# Side-chain choices in a minibinder against mannose-6-phosphate isomerase

The binder covers a surface of bacterial mannose-6-phosphate isomerase made largely of loops: the N-terminal segment, a neighbouring stretch with polar and aromatic side chains, and a charged loop near the C-terminus.

Target sequence: MNTPENVRPWGRYDVLEEMPTHQVKRITVSPGGRLSYQRHKRREEFWVIISGQARLTLDDVESDHGPGEVLIVPFEAKHRVACIGDETLVFIEVQRGDYFGEDDIERFSDDYGREGTTTPHGE

Starting binder, a helical design of 78 residues: SKEEAAEAILALLQEAQKFIIEKGGLSLDPLDVYEKMEEYYKNNEKEVKAYFRKLMKKYGLEQYSVEDLIKQFFAPNV

Predicted starting complex, target first:
């Protein structure tokens, strides 16, 4: 028996529309939930925050966003979202492009020190 | 039902995350936590699988494979 594959430790996703040119998903992130830092070459994403508070990391730059805000994740941009605060984060994600397979996804570990002056750990 | 299974699996995955973070002494720094959880799992596979099996019994999910749930725990995001 197969698991319901749309469930993750951070929450769940629900596919609302699936077409050759785009996918629409509802993303639900539990309080304290964090998605992995990733990029993809063959799609871009547009997010509409419905409820809750989001911390977006986009190409290593953090910003916080609330309901009604629209966010853009360009092709090949590194991105991660975290639910901050006590309210569940819900956003609608439109993925636009020509390919939506998981093998287009590249995940990243923390490598902040490579791209400039790091926040000092000691001094 | 499908929704009942999804709710049970979400609860299981969240407890497993707490377990790994606590046992590994991991920071909740979002840039580090995913990689550190995977490292802990690779170094403590028997312990983590045993805990997943315990949770599967608790939540009535023994019809699923522990390997599939662990794979889902670490799966790429959308």
């Amino acid at each position: 028996m197969n698991t319901p594959e749309n469930v993750r430790p951070w929450g769940r996703y629900d596919v609302l529309e699936e077409m050759p040119t785009h996918q629409v998903k509802r993303i639900t992130v539990s309080p304290g939930g964090r998605l992995s830092y990733q990029r993809h070459k063959r799609r871009e994403e547009f997010w509409v925050i419905i409820s809750g508070q989001a911390r977006l990391t986009l190409d290593d730059v953090e910003s916080d966003h609330g309901p009604g805000e629209v966010l853009i994740v360009p092709f090949e941009a590194k991105h991660r979202v975290a639910c901050i605060g006590d309210e569940t984060l819900v956003f609608i994600e439109v993925q636009r492009g020509d390919y939506f397979g998981e093998d287009d996804i590249e995940r990243f570990s923390d490598d902040y020190g490579r791209e400039g002056t790091t926040t000092p750990h000691g001094e | 039902s499908k929704e009942e299974a999804a709710e049970a699996i979400l609860a299981l995955l969240q407890e497993a995350q707490k377990f790994i973070i606590e046992k590994g002494g991991l920071s909740l720094d979002p840039l580090d936590v995913y990689e550190k959880m995977e490292e802990y799992y690779k170094n403590n596979e028997k312990e983590v699988k045993a805990y997943f099996r315990k949770l599967m019994k608790k939540y009535g999910l023994e019809q699923y494979s522990v390997e599939d749930l662990i794979k889902q725990f670490f799966a790429p995001n959308v």

All structures here are predicted, and every effect on binding is a computational judgement of the modelled interface, not a measurement. Each step applies substitutions to the current lead, the best design so far, and is compared with it.

## Step 1: Y64F

Y64F scores level with the starting design, which remains the current lead. The binder's loop tyrosine lies against target M1, N2 and T3, while phenylalanine keeps only N2 and T3. The hydroxyl appears to contribute little.

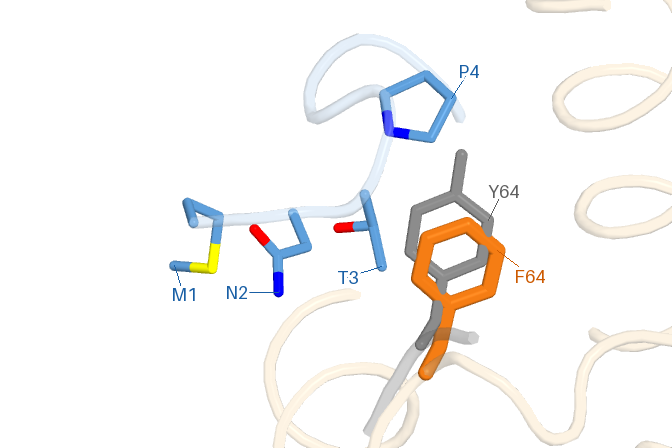
Y64F beside target M1 to P4, with the old side chain gray, the new one orange and target residues blue. Only one of the repeated predictions is pictured each time, with dashes for its possible hydrogen bonds; the text follows the consensus of the predictions, so the two can differ.

## Step 2: L13K

L13K ranks far lower and is dropped. The leucine, in helix 1, rests on target V7, R8 and P9. The lysine variant cannot be placed reliably on the target, plausibly because it would bury a charge against valine and proline.

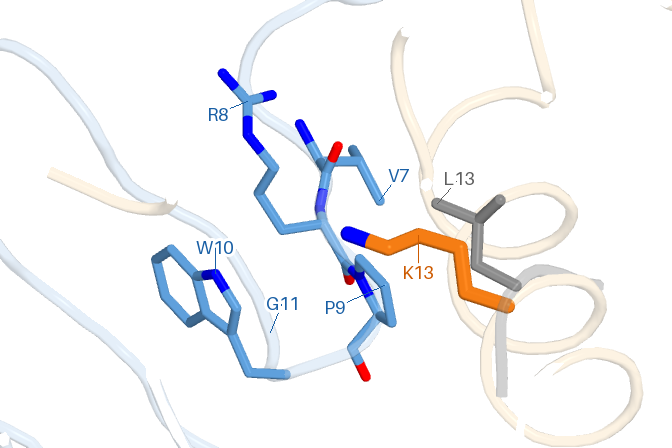
L13K, superimposed on the earlier design's pose, beside target V7 to G11.

## Step 3: A6Q/L13F/D29E

A6Q/L13F/D29E is predicted to bind much more tightly and becomes the current lead. In helix 1, alanine only grazes the target, whereas glutamine packs against target P4 and V7 and hydrogen-bonds to N6 and R12. Phenylalanine covers the same target V7 to P9 patch as leucine, with a larger nonpolar surface. Binder loop position 29, previously without a lasting contact, gains a backbone hydrogen bond to target R34. Any of these changes could contribute.

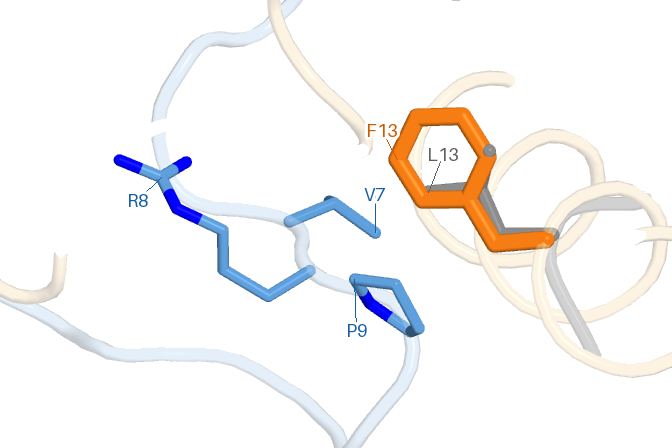
L13F beside target V7, R8 and P9.

## Step 4: A5P/I9F/D32R

A5P/I9F/D32R scores far below the current lead. Proline loses alanine's faint touch on target P4 and may distort helix 1. Phenylalanine adds target T3 to isoleucine's contacts with P4 and V7. In the binder's loop, arginine trades a glancing contact with target F108 for a salt bridge to D111. Added contacts do not guarantee a gain.

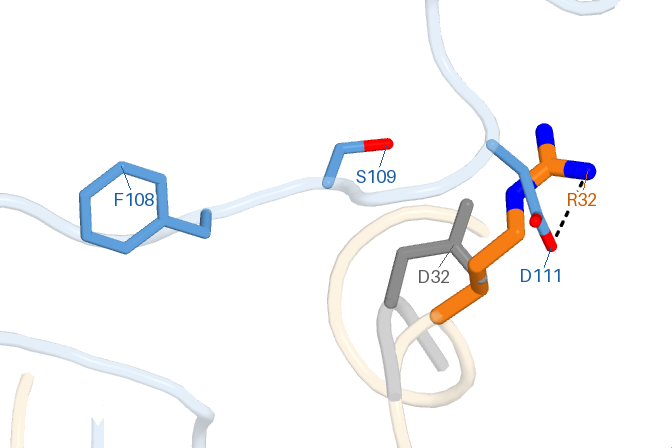
D32R beside target F108, S109 and D111.

## Step 5: A5F

A5F leaves the ranking essentially unchanged and is not kept. Alanine just brushes target P4 and phenylalanine finds no stable partner, suggesting that this helix 1 position is peripheral.

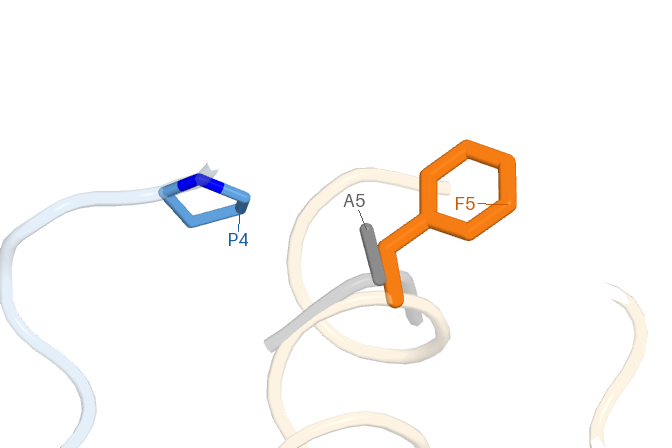
A5F near target P4.

## Step 6: D32H

D32H underperforms in silico. The loop aspartate skims target F108, while histidine lies against target D110, and binder E35 picks up F108. These contacts do not explain the decline.

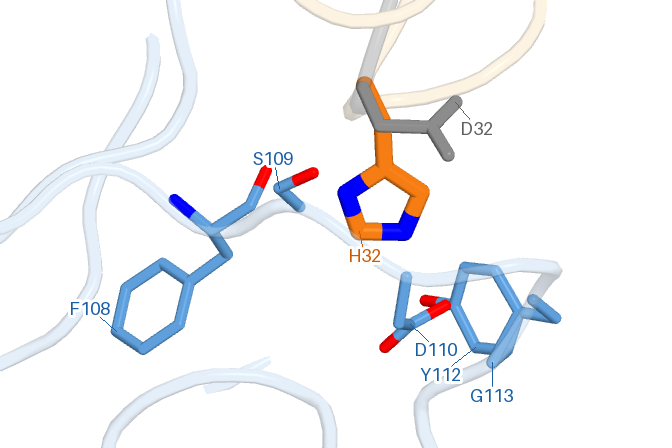
D32H beside target F108, S109, D110 and Y112.

## Step 7: L31I/E35W/Q72M

With L31I/E35W/Q72M, predicted binding is much weaker. Loop residue 31 keeps target Y37 and R80 but exchanges T57 for D110. Tryptophan in helix 2 spreads over target R107 to S109, where glutamate touches S109. Methionine in helix 4 still meets the target, but cannot reproduce glutamine's hydrogen bonds to target T3 and the backbone of P4 and V7. That is a plausible cost, though it is not tested alone.

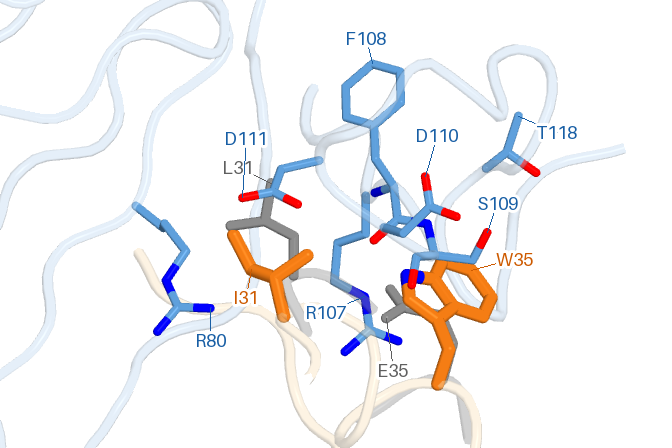
L31I/E35W beside target R80 and R107 to D111.

## Step 8: Q6Y/D68F/N77R

Q6Y/D68F/N77R falls far below the current lead. Tyrosine retains packing but gives up glutamine's hydrogen bonds to target N6 and R12. Position 68, in helix 4, loses its marginal contact with target M1 and T3. In the binder's tail, arginine forms salt bridges with target E45 and E93, but forfeits asparagine's hydrogen bonds to W10 and S36. Losing either amide could matter.

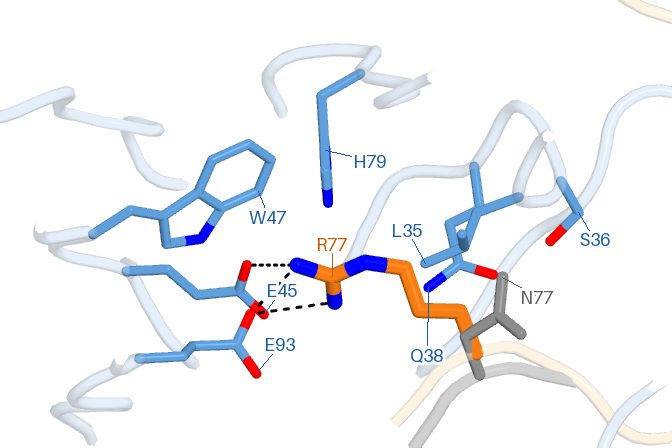
N77R among target L35, S36, Q38, E45 and E93.

## Step 9: E29Y/L31E/N77D

E29Y/L31E/N77D ranks lower. Position 29 loses its backbone hydrogen bond to target R34. At 31, leucine's packing against target Y37, T57 and R80 gives way to backbone hydrogen bonds with R34 and R80. Aspartate, similar in shape to asparagine, preserves the bonds to target W10 and S36. The contacts point toward the loop substitutions without settling the cause.

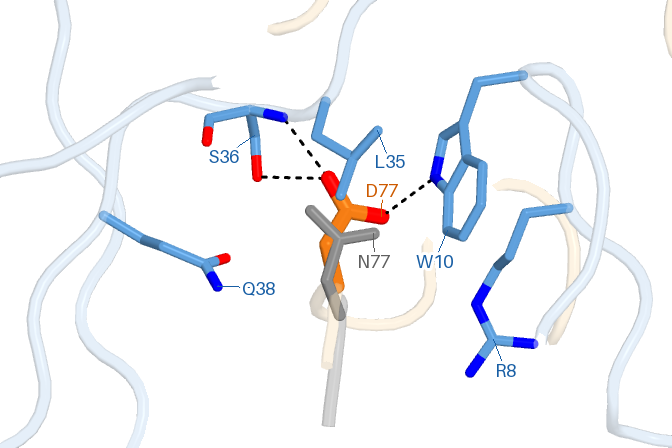
N77D among target W10, L35, S36 and Q38.

## Step 10: E29Y

E29Y alone is predicted to bind far more weakly. Tyrosine leans on target R34, and its backbone hydrogen bond goes to R80 instead of R34. An acid may suit these arginines better than a ring. The same substitution accompanies a smaller loss in step 9, so the effects do not seem simply additive.

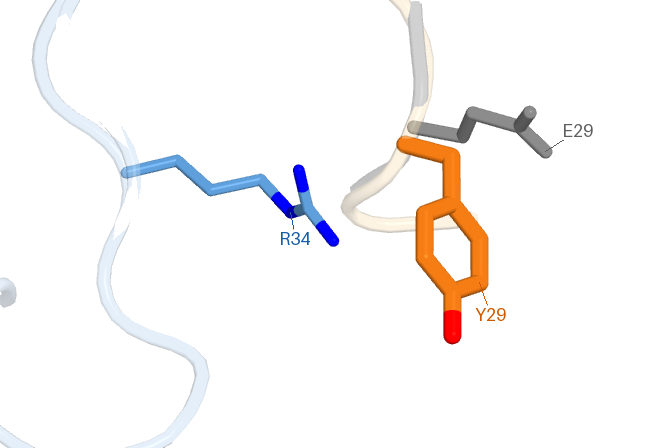
E29Y beside target R34.

## Step 11: Q6E

Q6E scores below the current lead. Glutamate keeps the packing against target P4 and V7, but a salt bridge to R12 replaces the hydrogen bonds to N6 and R12. Glutamine can both donate and accept hydrogen bonds, which may be worth more here than a complementary charge.

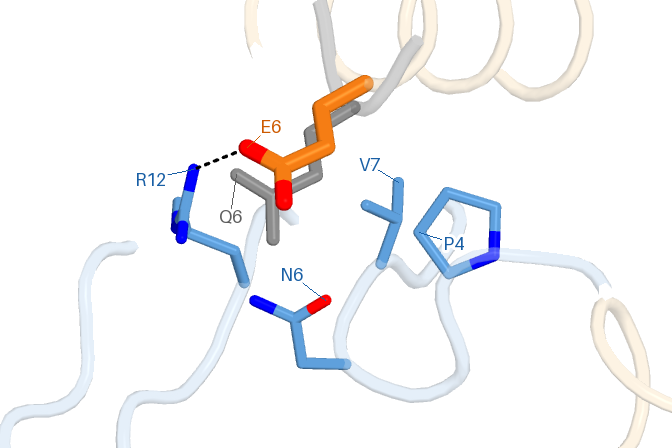
Q6E among target P4, N6, V7 and R12.

## Step 12: L12M/L28I/L31E

L12M/L28I/L31E underperforms heavily in silico. Position 12 in helix 1 has no persistent target contact before or after. Loop position 28 loses its backbone hydrogen bond to target R34. Glutamate at 31 stays on target R80 but leaves Y37 and T57 and approaches E62, where like charges probably repel.

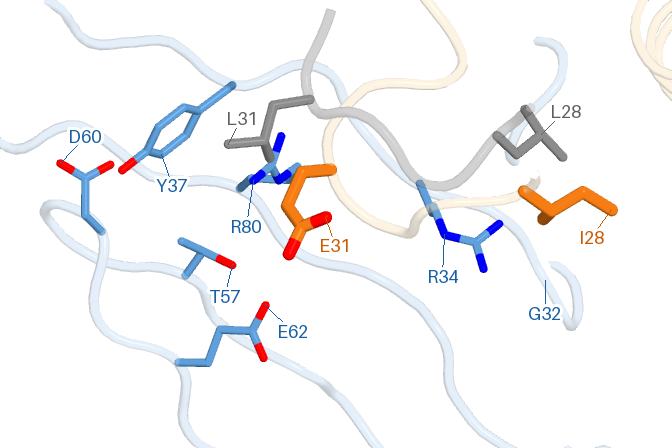
L28I/L31E near target R34, Y37, T57, E62 and R80.

## Step 13: I21L

I21L outperforms the current lead in silico and takes its place. Neither side chain at this helix 1 position engages the target steadily, but binder L28 now packs against target R34. The effect may be indirect, perhaps through how the helix supports the following loop.

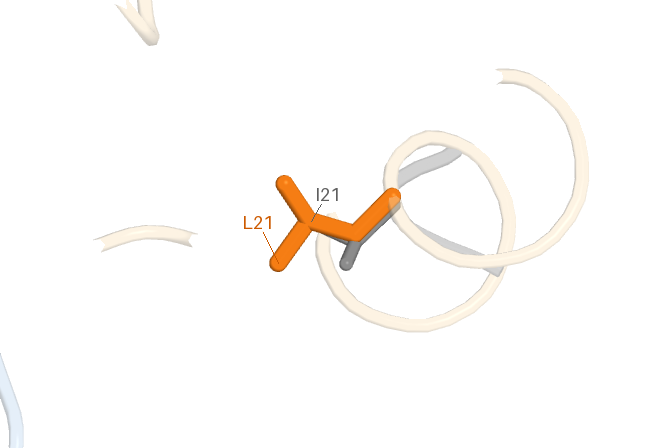
I21L, with no target residue close enough to draw.

## Step 14: L31K/D32N/E35A

L31K/D32N/E35A ranks far lower. Lysine keeps target Y37 and forms a salt bridge with D60, but loses T57 and R80. Position 32 shifts from target F108 to S109 and D110. In the current lead, binder E35 pairs with target R107 and hydrogen-bonds to the backbone of F108, and alanine can do neither. The cost may be shared.

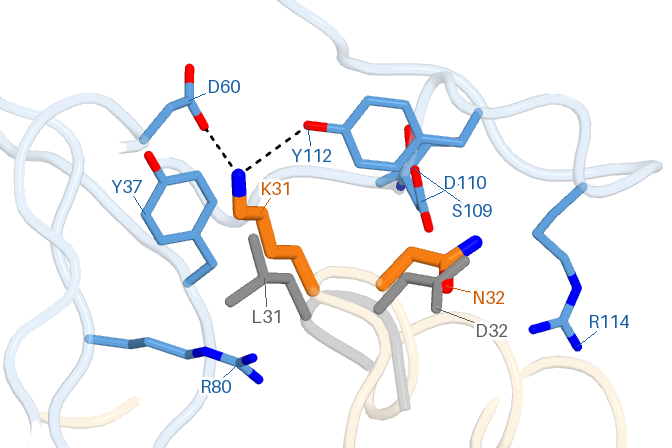
L31K/D32N near target Y37, D60, R80, S109 and D110.

## Step 15: E35R

E35R weakens predicted binding. The helix 2 glutamate's salt bridge with target R107 and hydrogen bond to F108 disappear, and arginine settles against S109 and Y112. A negative charge seems the better partner for target R107.

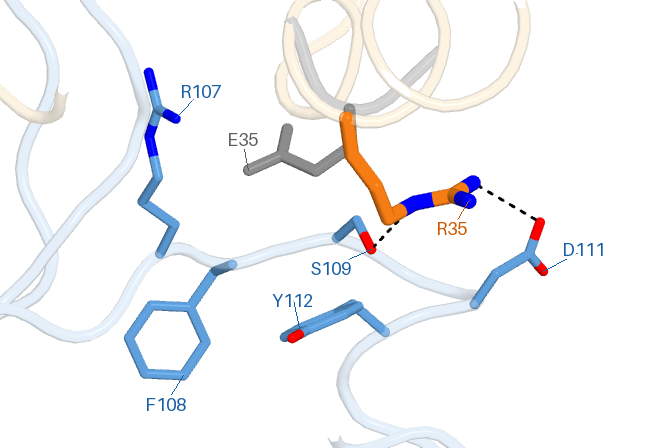
E35R beside target R107, F108, S109 and Y112.

## Step 16: F13Y/L31E/N77D

F13Y/L31E/N77D scores far below the current lead. Tyrosine covers target V7 to P9 as phenylalanine does, but brings a polar hydroxyl. Glutamate keeps target Y37 and pairs with R80 while losing T57. Aspartate retains the hydrogen bonds to target W10 and S36 but loses Q38. Many contacts survive, and no single cause stands out.

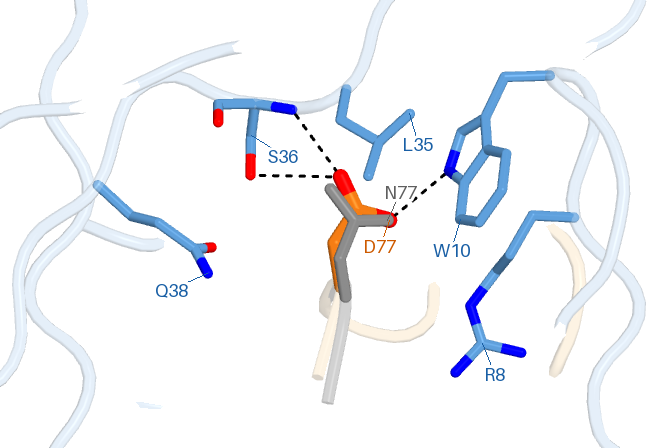
N77D with target R8, W10, L35, S36 and Q38.

## Step 17: L31N

On its own, L31N ranks much lower. Asparagine touches target Y37 and S109 and hydrogen-bonds to R80, but leucine's packing against T57 and R80 is gone. Binder E29 also loses its salt bridge to target R34. Since asparagine and leucine are similar in size, the site probably favors a nonpolar side chain.

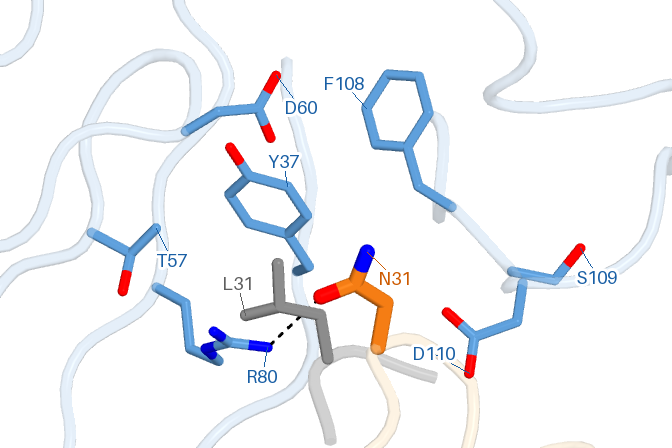
L31N among target Y37, T57, R80 and S109.

## Step 18: L31F/Y34A/A75S

Predicted binding drops sharply with L31F/Y34A/A75S. Phenylalanine retains leucine's partners, and serine in the tail turns a faint contact with target R8 into hydrogen bonding. Alanine in helix 2, however, removes tyrosine's packing along target R34 to S36 and its hydrogen bond to the R34 backbone. This is the most visible loss, although its cost is not isolated.

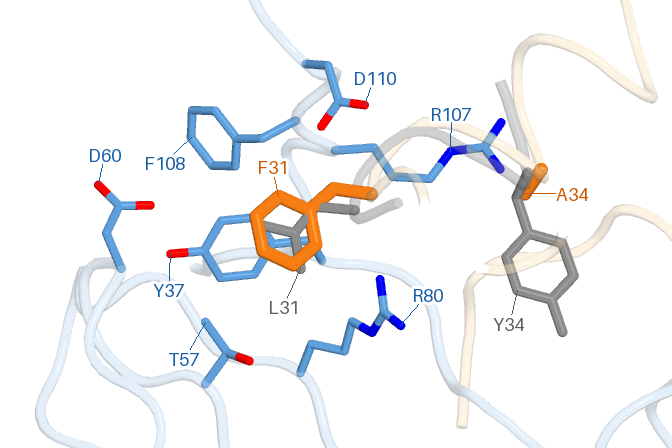
L31F/Y34A near target Y37, T57, R80 and R107.

## The resulting design

The best design carries A6Q/L13F/D29E from step 3 and I21L from step 13. It ranks far above the start, and its interface is predicted with confidence.

Final sequence: SKEEAQEAILALFQEAQKFILEKGGLSLEPLDVYEKMEEYYKNNEKEVKAYFRKLMKKYGLEQYSVEDLIKQFFAPNV

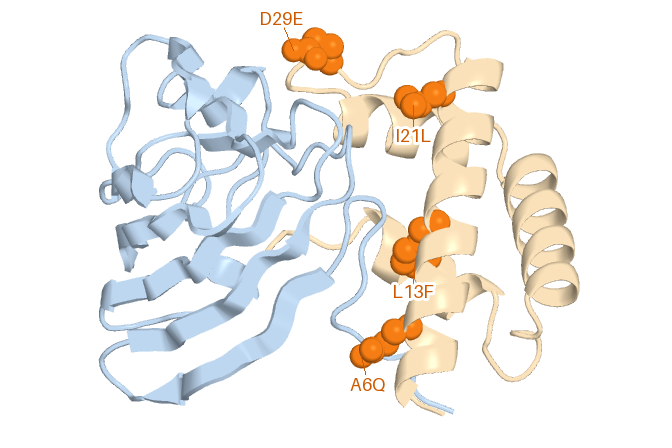
The final complex, with the target pale blue, the binder pale orange and side chains that differ from the start as orange spheres.

## What this target wants from a binder

Along the target's N-terminal segment, the predictions favor nonpolar packing flanked by neutral amides. Binder I9, L10 and F13 supply the packing, and Q6 and Q72 the hydrogen bonds. In the binder's tail, N77 bonds to target W10 and S36.

Around target R34, Y37 and R80, they favor an acid at binder position 29, leucine at 31 and tyrosine at 34, with leucine at 21 apparently helping from outside the interface. Glutamate at 35 complements target R107. Support for binder Y34, Q72 and N77, and for phenylalanine over leucine at 13, comes only from contacts and combined substitutions.

The predictions argue against lysine at binder position 13, glutamate at 6, tyrosine at 29, polar or charged side chains at 31, histidine at 32 and arginine at 35. They also discourage trading established packing or hydrogen bonds for a new salt bridge.